# Designing a nanobody against an alphaproteobacterial globin

The target was a globin from Alphaproteobacteria, possibly one domain of a longer protein. The site of interest took in its N-terminal loop and several helical stretches with their adjoining loops.

Target sequence: MTVEVATKAPAAPTPFELFGGAVAVRKLVDRFYDLMEGDPDYAALRALHAADLDPMRDSLTGFLIAWLGGPRDWFDARPGGPCVMSMHRKVAIDSTVADQWLFAMSRALDSCAIDAPLRSAIITAFTRMAGGMVNR

Starting nanobody (VHH) sequence: QWQLVESGGGLVQAGGSLRLSCTASGFTDIILGTAWYRQTAGNEREWVAFILLSGKTNYAKSVKGRFTISRDNAKNTVYLQMNSLKPEDTAVYYCATRTFSPDRPAYEHWGQGTPVTVSS

The predicted pose of the binder on its target:
């Protein structure tokens, strides 16, 4: 359940609720990292990650939950309003890595049971996010 | 800079109709849906209706059957057609829209409000 901070009245459903809640987000993230780990087409992206992906599964799940309008625990643990782009400034990200991230995420998203307009909106947002991370 | 501008409010007799507009401009983020709220003095904002990116709509029980929410994508405008108005519909009406951004949680943007007065 996601409650808007400023109101008590019922609000329009959040993208988090429409996506299927935290369980659905975790399934998306697990599929994404399974693809990254098991498909050599994502080797450049995989190489930027530690051998154990479980911390990244947890972190990306928390980020996406909050990003979709769910519980904000991930942001609350990071005071000062973390910017995803500034969190990645220390990592060399070229267009190859950004493309791999987007392609793996898009494939993972295709397995989710969400309506087409929401899926398209999320893919567009992921495309902007991946493009904004390129720093090389 | 983004803007949400409501218009169409005013004074109307009970039983009459008004059409409110909420026009969005300057948004660089994806708009996921738009809702109407209303507020009377001394009370919390009350949800009225929403329309999602998919076109799905829903209404508060108090307005269902009398109000219709719709969208014109070419004009980036959401409408609230209010028919069979009653004095208890008197309020300031606000539109709110929810967006994604690349590195921020989905959040709502609010207009300034447009007053509606329904006289008996």
């Amino acid at each position: 359940m996601t409650v808007e901070v400023a109101t008590k009245a019922p609000a329009a459903p959040t993208p988090f609720e429409l996506f299927g809640g935290a369980v659905a987000v975790r399934k998306l993230v697990d599929r994404f990292y399974d693809l990254m780990e098991g498909d050599p087409d994502y080797a450049a992206l995989r190489a930027l990650h530690a051998a154990d992906l479980d911390p990244m599964r947890d972190s990306l799940t928390g980020f996406l939950i909050a990003w979709l309008g769910g519980p904000r625990d991930w942001f609350d643990a990071r005071p000062g309003g973390p910017c995803v782009m500034s969190m990645h400034r220390k990592v060399a990200i070229d267009s190859t890595v950004a493309d791999q991230w987007l392609f793996a995420m898009s494939r993972a998203l295709d397995s989710c049971a969400i309506d087409a307009p929401l899926r398209s909106a999320i893919i567009t947002a992921f495309t902007r996010m991946a493009g904004g991370m390129v720093n090389r | 800079q983004w803007q949400l501008v409501e218009s169409g409010g005013g004074l109307v007799q009970a039983g009459g109709s008004l059409r409110l507009s909420c026009t969005a401009s300057g948004f660089t983020d994806i708009i996921l849906g738009t809702a109407w709220y209303r507020q009377t003095a001394g009370n919390e904002r009350e949800w009225v209706a929403f329309i999602l990116l998919s076109g799905k709509t829903n209404y508060a029980k108090s307005v269902k059957g009398r109000f219709t929410i719709s969208r014109d994508n070419a004009k980036n405008t959401v409408y609230l057609q209010m028919n069979s108005l009653k004095p208890e519909d008197t309020a300031v009406y606000y539109c709110a829209t929810r967006t994604f951004s690349p590195d921020r949680p989905a959040y709502e943007h609010w207009g300034q409000g447009t007053p509606v007065t329904v006289s008996s």

Every structure and every effect on binding described here came from computation rather than experiment. Residues are numbered sequentially along each chain, not by an antibody scheme. Each variant was made by changing the incumbent, the best binder up to that point.

## 1. L32G/D103I

This variant removed the side chain of L32 in CDR1 and made D103 in CDR3 hydrophobic. The starting design could not be placed reliably on the target, so neither residue had known partners. The predicted effect on binding was detrimental, and the start remained the incumbent. With the variant's pose also uncertain, no contacts explained the loss.

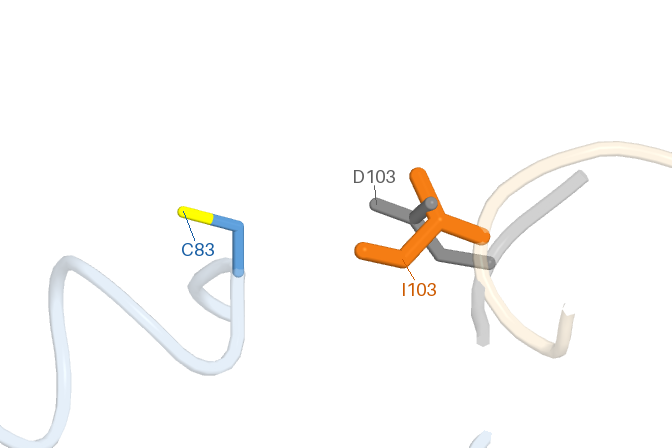
D103I near target C83, with the old binder laid onto the new pose, the old side chain in gray, the new one in orange and the target in blue. Each close-up shows one of several predicted models, with close polar atoms joined by dashes; the text goes by what most predictions agree on, which may be fewer bonds.

## 2. F100Y/R104S

In CDR3, F100 gained a hydroxyl and R104 gave way to a small, neutral serine; what either had touched was unknown. With both changes present, the binder's hold was predicted to loosen, and they were dropped. No dependable pose emerged to show why.

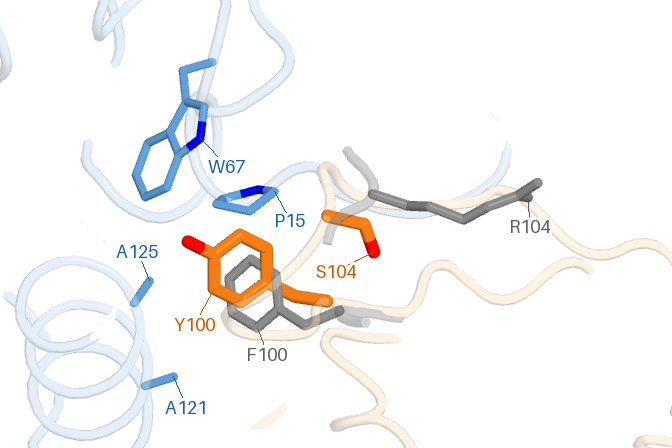
F100Y/R104S with target P15, W67, A121 and A125, the old binder laid onto the new pose.

## 3. F50Y

F50 in CDR2, whose partners were likewise unknown, became tyrosine. If this change was introduced, binding was expected to stay about the same, so the incumbent stood. The extra hydroxyl did not settle where the binder sat.

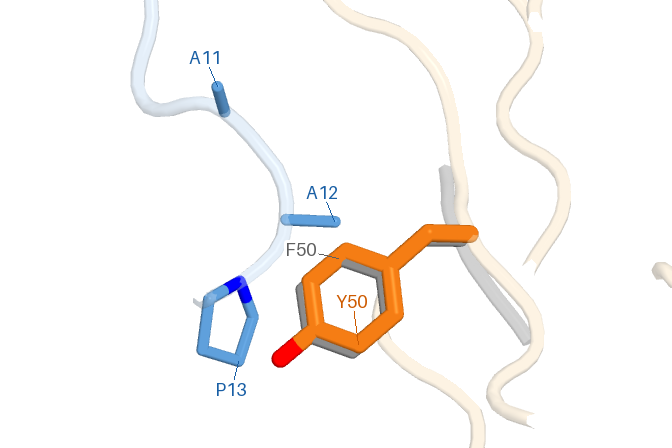
F50Y beside target A11, A12 and P13.

## 4. T28Y/F50I

An aromatic ring was added at T28 in CDR1 and removed at F50 in CDR2, neither of which had assignable contacts. Carrying T28Y/F50I, the binder was predicted to bind worse than the incumbent, and the pair was discarded. The pose remained unresolved, and either change could have been responsible.

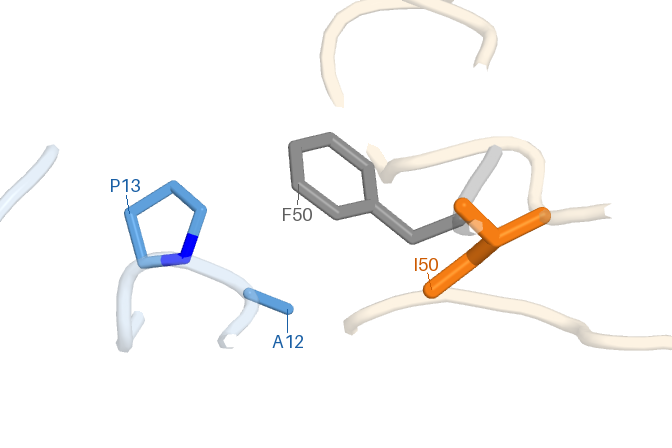
F50I beside target A12 and P13.

## 5. L53F/D103M

L53 in CDR2 became aromatic, and D103 in CDR3 became a flexible, nonpolar methionine, again with no known contacts beforehand. In terms of modelled binding, the pair made the binder inferior to the incumbent and was not kept. Placement was too uncertain to suggest a cause.

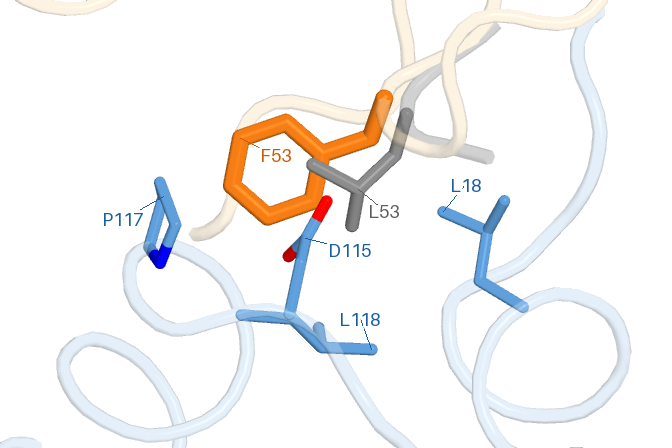
L53F with target L18, D115, P117 and L118, the old binder laid onto the new pose.

## 6. I31P/L32I/A106S

CDR1 received a proline at I31 and a β-branched side chain at L32, while A106 in CDR3 gained a hydroxyl. None of the old residues had established partners. Adding these changes was predicted to make binding tighter, and the variant became the incumbent.

The binder now had a credible pose. Its I32 rested on target P15, while S106 formed a backbone-to-backbone hydrogen bond with target W67 and another hydrogen bond to the backbone of target G69. Binder P31 made no consistent contact, though proline may have stiffened CDR1. The three contributions could not be separated.

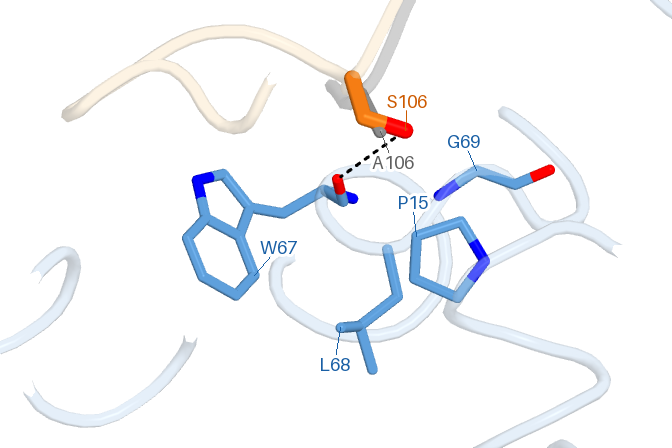
A106S with target P15, W67, L68 and G69.

## 7. L53R/R98M/F100V

L53 in CDR2 had lain against target P117, and R98 in CDR3 against target P15. Nearby, binder F100 had occupied a hydrophobic patch formed by target P15, W67, L68, L118, A121, I122 and A125. The computed effect of replacing all three was strongly detrimental, and the incumbent stayed.

The variant no longer docked convincingly. Valine may have been too short for the patch, and arginine a poor partner for the nonpolar ring of target P117, but losing binder R98 could also have mattered.

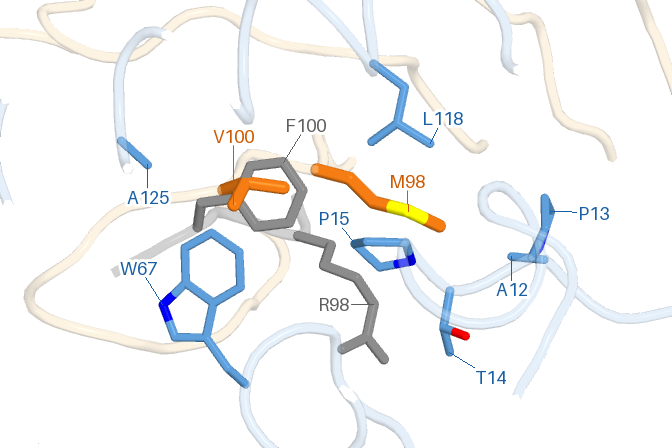
F100V and R98M with target A12 through P15, W67, L118 and A125.

## 8. D29F/F100L

D29 in CDR1 had only grazed target R128, whereas F100 in CDR3 had spanned the hydrophobic patch. Provided D29F/F100L was present, the binder's hold was expected to tighten, and both changes were carried forward.

Binder F29 still only grazed R128, and L100 touched a smaller part of the patch: target P15, W67 and I122. Binder P102 newly met target R128 and M129, and S106 met target L68 while losing its bond to G69. Binder L52 lost target L18. Leucine plausibly let CDR3 settle more comfortably while retaining more reach than valine, although its effect was not isolated.

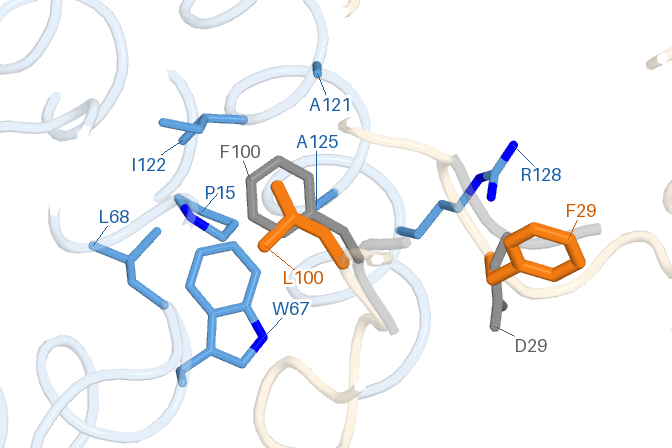
F100L and D29F with target P15, W67, L68, A121, I122, A125 and R128.

## 9. L53Y/S101M/D103M

L53 in CDR2 had contacted target P117. In CDR3, the backbone of S101 had hydrogen-bonded to target W67, and D103 had leaned on target M85. If these three larger residues were introduced, binding was predicted to weaken sharply, so none was retained.

Binder Y53 and M101 kept the old contacts, while M103 moved to target V84, M129, G132 and M133. Binder I30 lost target A125 and R128, and R98 shifted from target P15 to T14 and the backbone of A12. The added bulk may have displaced the loops at a cost that the new hydrophobic contacts did not repay.

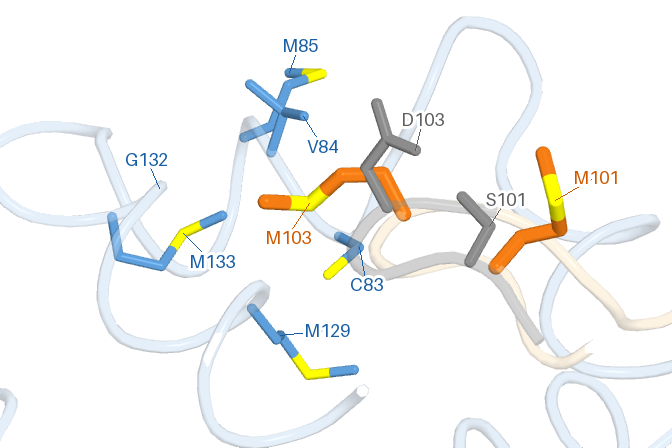
D103M and S101M with target C83, V84, M85, M129, G132 and M133.

## 10. S106D/Y107L

In CDR3, S106 had touched target L68 and used its backbone to hydrogen-bond with target W67 and R72. Its neighbor Y107 had merely brushed R72. Carrying S106D/Y107L, the binder was modelled to bind far worse than the incumbent, and the pair was rejected.

Binder D106 kept the W67 bond but traded target L68 and R72 for G69, and L107 found no regular partner. Binder R98 slid from target P15 to T14, and framework E44 gained a salt bridge to target K8. A carboxylate is costly to strip of water beside nonpolar groups and backbone carbonyls, which could explain the drop, though the missing tyrosine may have contributed.

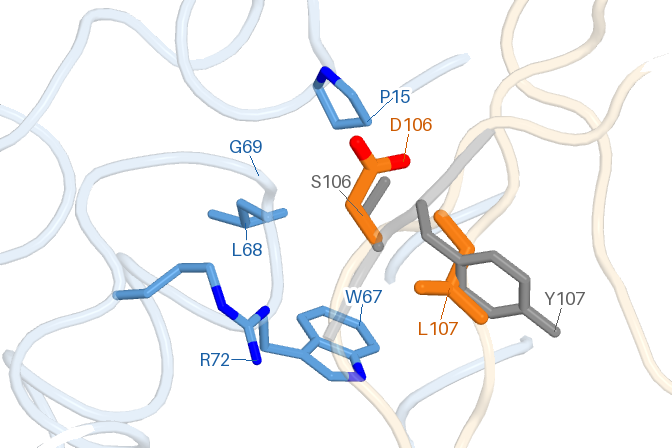
S106D/Y107L with target P15, W67, L68, G69 and R72.

## 11. I32Y

I32 in CDR1, which had nestled against target P15 and L118, became tyrosine. In terms of predicted binding, this single change made the binder far inferior to the incumbent, and isoleucine stayed. The pose became unreliable, suggesting that a long ring with a polar tip did not fit this compact, nonpolar spot.

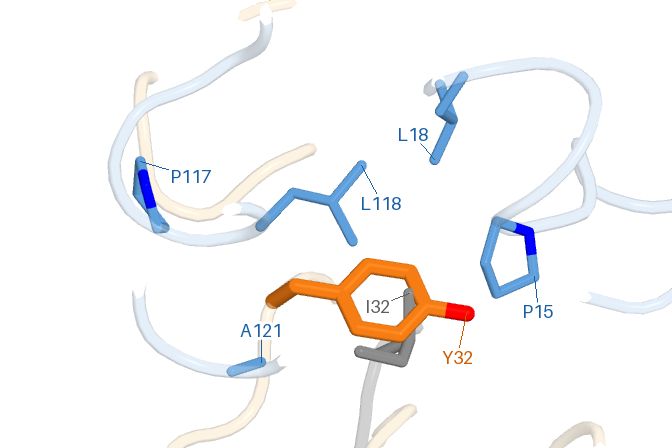
I32Y with target P15, L18, P117, L118 and A121.

## 12. L53I

L53 in CDR2, still resting on target P117, was exchanged for its isomer. Adding L53I was expected to make binding tighter, and the variant took over as incumbent.

I53 kept the same partner, while binder R98 added target T14 and binder I30 lost target R128. These small shifts did not clearly explain the gain. Isoleucine may simply have fitted the proline better, without the bulk or charge of the phenylalanine, tyrosine and arginine tried here in combinations.

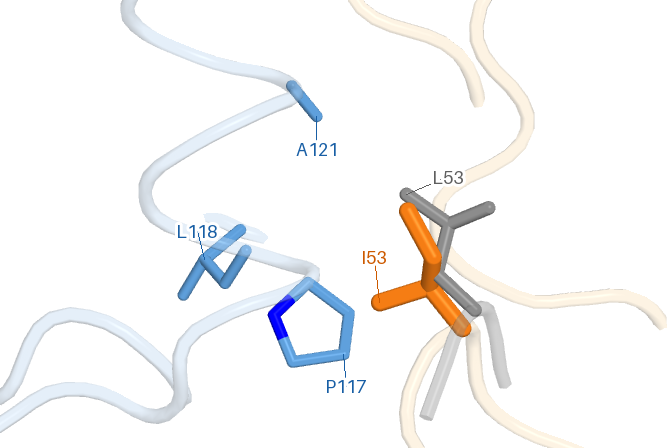
L53I with target P117, L118 and A121.

## 13. F29D/F50Y

F29 in CDR1, by now without a lasting target contact, reverted to aspartate. F50 in CDR2, which had lain along target A11, A12 and P13, became tyrosine. The predicted effect on binding was favorable, and both changes entered the incumbent.

Binder D29 had no regular partner, Y50 covered the same stretch as before, and L100 gained target L68. The reason for the improvement was unclear. F50Y alone had been neutral in the starting design, so either it helped only once the pose was established, or an aspartate away from the interface supplied the benefit, or the two acted together.

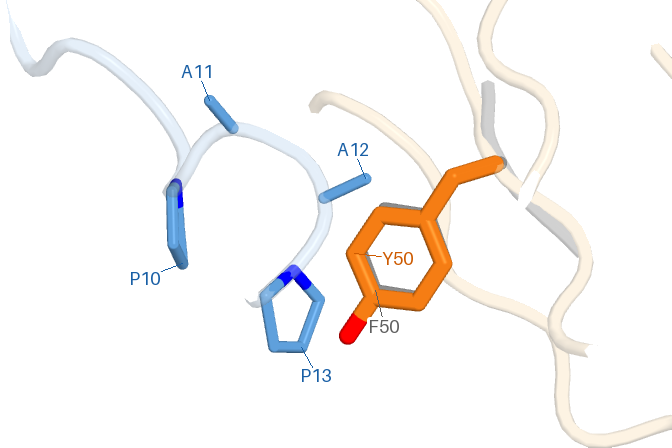
F50Y along target P10, A11, A12 and P13.

## 14. G33L/T57P

Neither G33 in CDR1 nor T57 in CDR2 had consistently touched the target. With leucine and proline in their places, the binder's grip was predicted to stay about level, and the incumbent was retained.

Binder L33 reached target P13 as L52 lost it, framework Y37 hydrogen-bonded to the backbone of target A12, and P57 remained unengaged. One leucine apparently took over a contact from another for little net benefit.

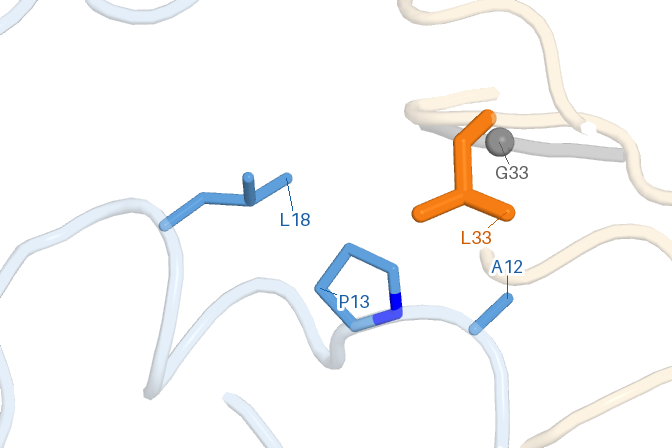
G33L with target A12, P13 and L18.

## 15. I30L/P105L

I30 in CDR1 had sat on a target helix at A121, T124 and A125, and P105 in CDR3 against target R72 and F75. If both became leucine, binding was expected to weaken, and the changes were set aside.

Binder L30 lost target A125, while L105 kept the old partners and added target A66 and W67. A poorer fit on the helix, or the loss of proline's restraint on CDR3, may have outweighed the extra contact.

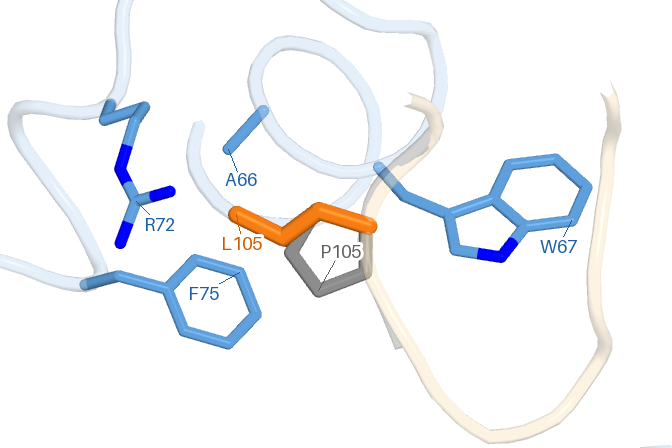
P105L with target A66, W67, R72 and F75.

## The final design and what the target wants

The best design was variant 13, predicted to bind far better than the start and modelled with a confident interface. It carried I31P/L32I/F50Y/L53I/F100L/A106S, with position 29 back at its original aspartate.

Final sequence: QWQLVESGGGLVQAGGSLRLSCTASGFTDIPIGTAWYRQTAGNEREWVAYILISGKTNYAKSVKGRFTISRDNAKNTVYLQMNSLKPEDTAVYYCATRTLSPDRPSYEHWGQGTPVTVSS

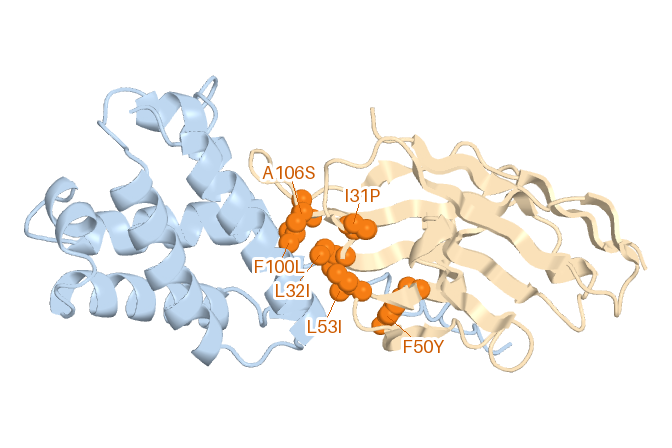
The whole final complex, with the target in pale blue, the binder in pale orange and side chains that differ from the start as orange spheres.

The predictions favored medium-sized aliphatic side chains at the center of the interface: binder I32 on target P15 and L118, I53 on target P117, and L100 on target P15, W67, L68 and I122. Single changes supported the two isoleucines, while the case for L100 rested on combinations. The favored CDR3 also had a small, neutral S106, which joined S101 in bonding through its backbone to target W67.

Around this center, binder I30 covered the target helix at A121, T124 and A125, P102 met target R128 and M129, and P105 met target R72 and F75. Binder W47, Y50, L52 and R98 lined the target's N-terminal stretch, and E44 paired with target K8, though several of these positions were never varied.

The predictions argued most directly against tyrosine at binder position 32. Less certainly, since these came in combinations, they disfavored glycine at 32, aromatics or arginine at 53, valine or tyrosine at 100, hydrophobic replacements for D103, aspartate at 106, and leucine at 30 or 105. Overall, they favored a close fit from modest side chains over added bulk that reached more of the target.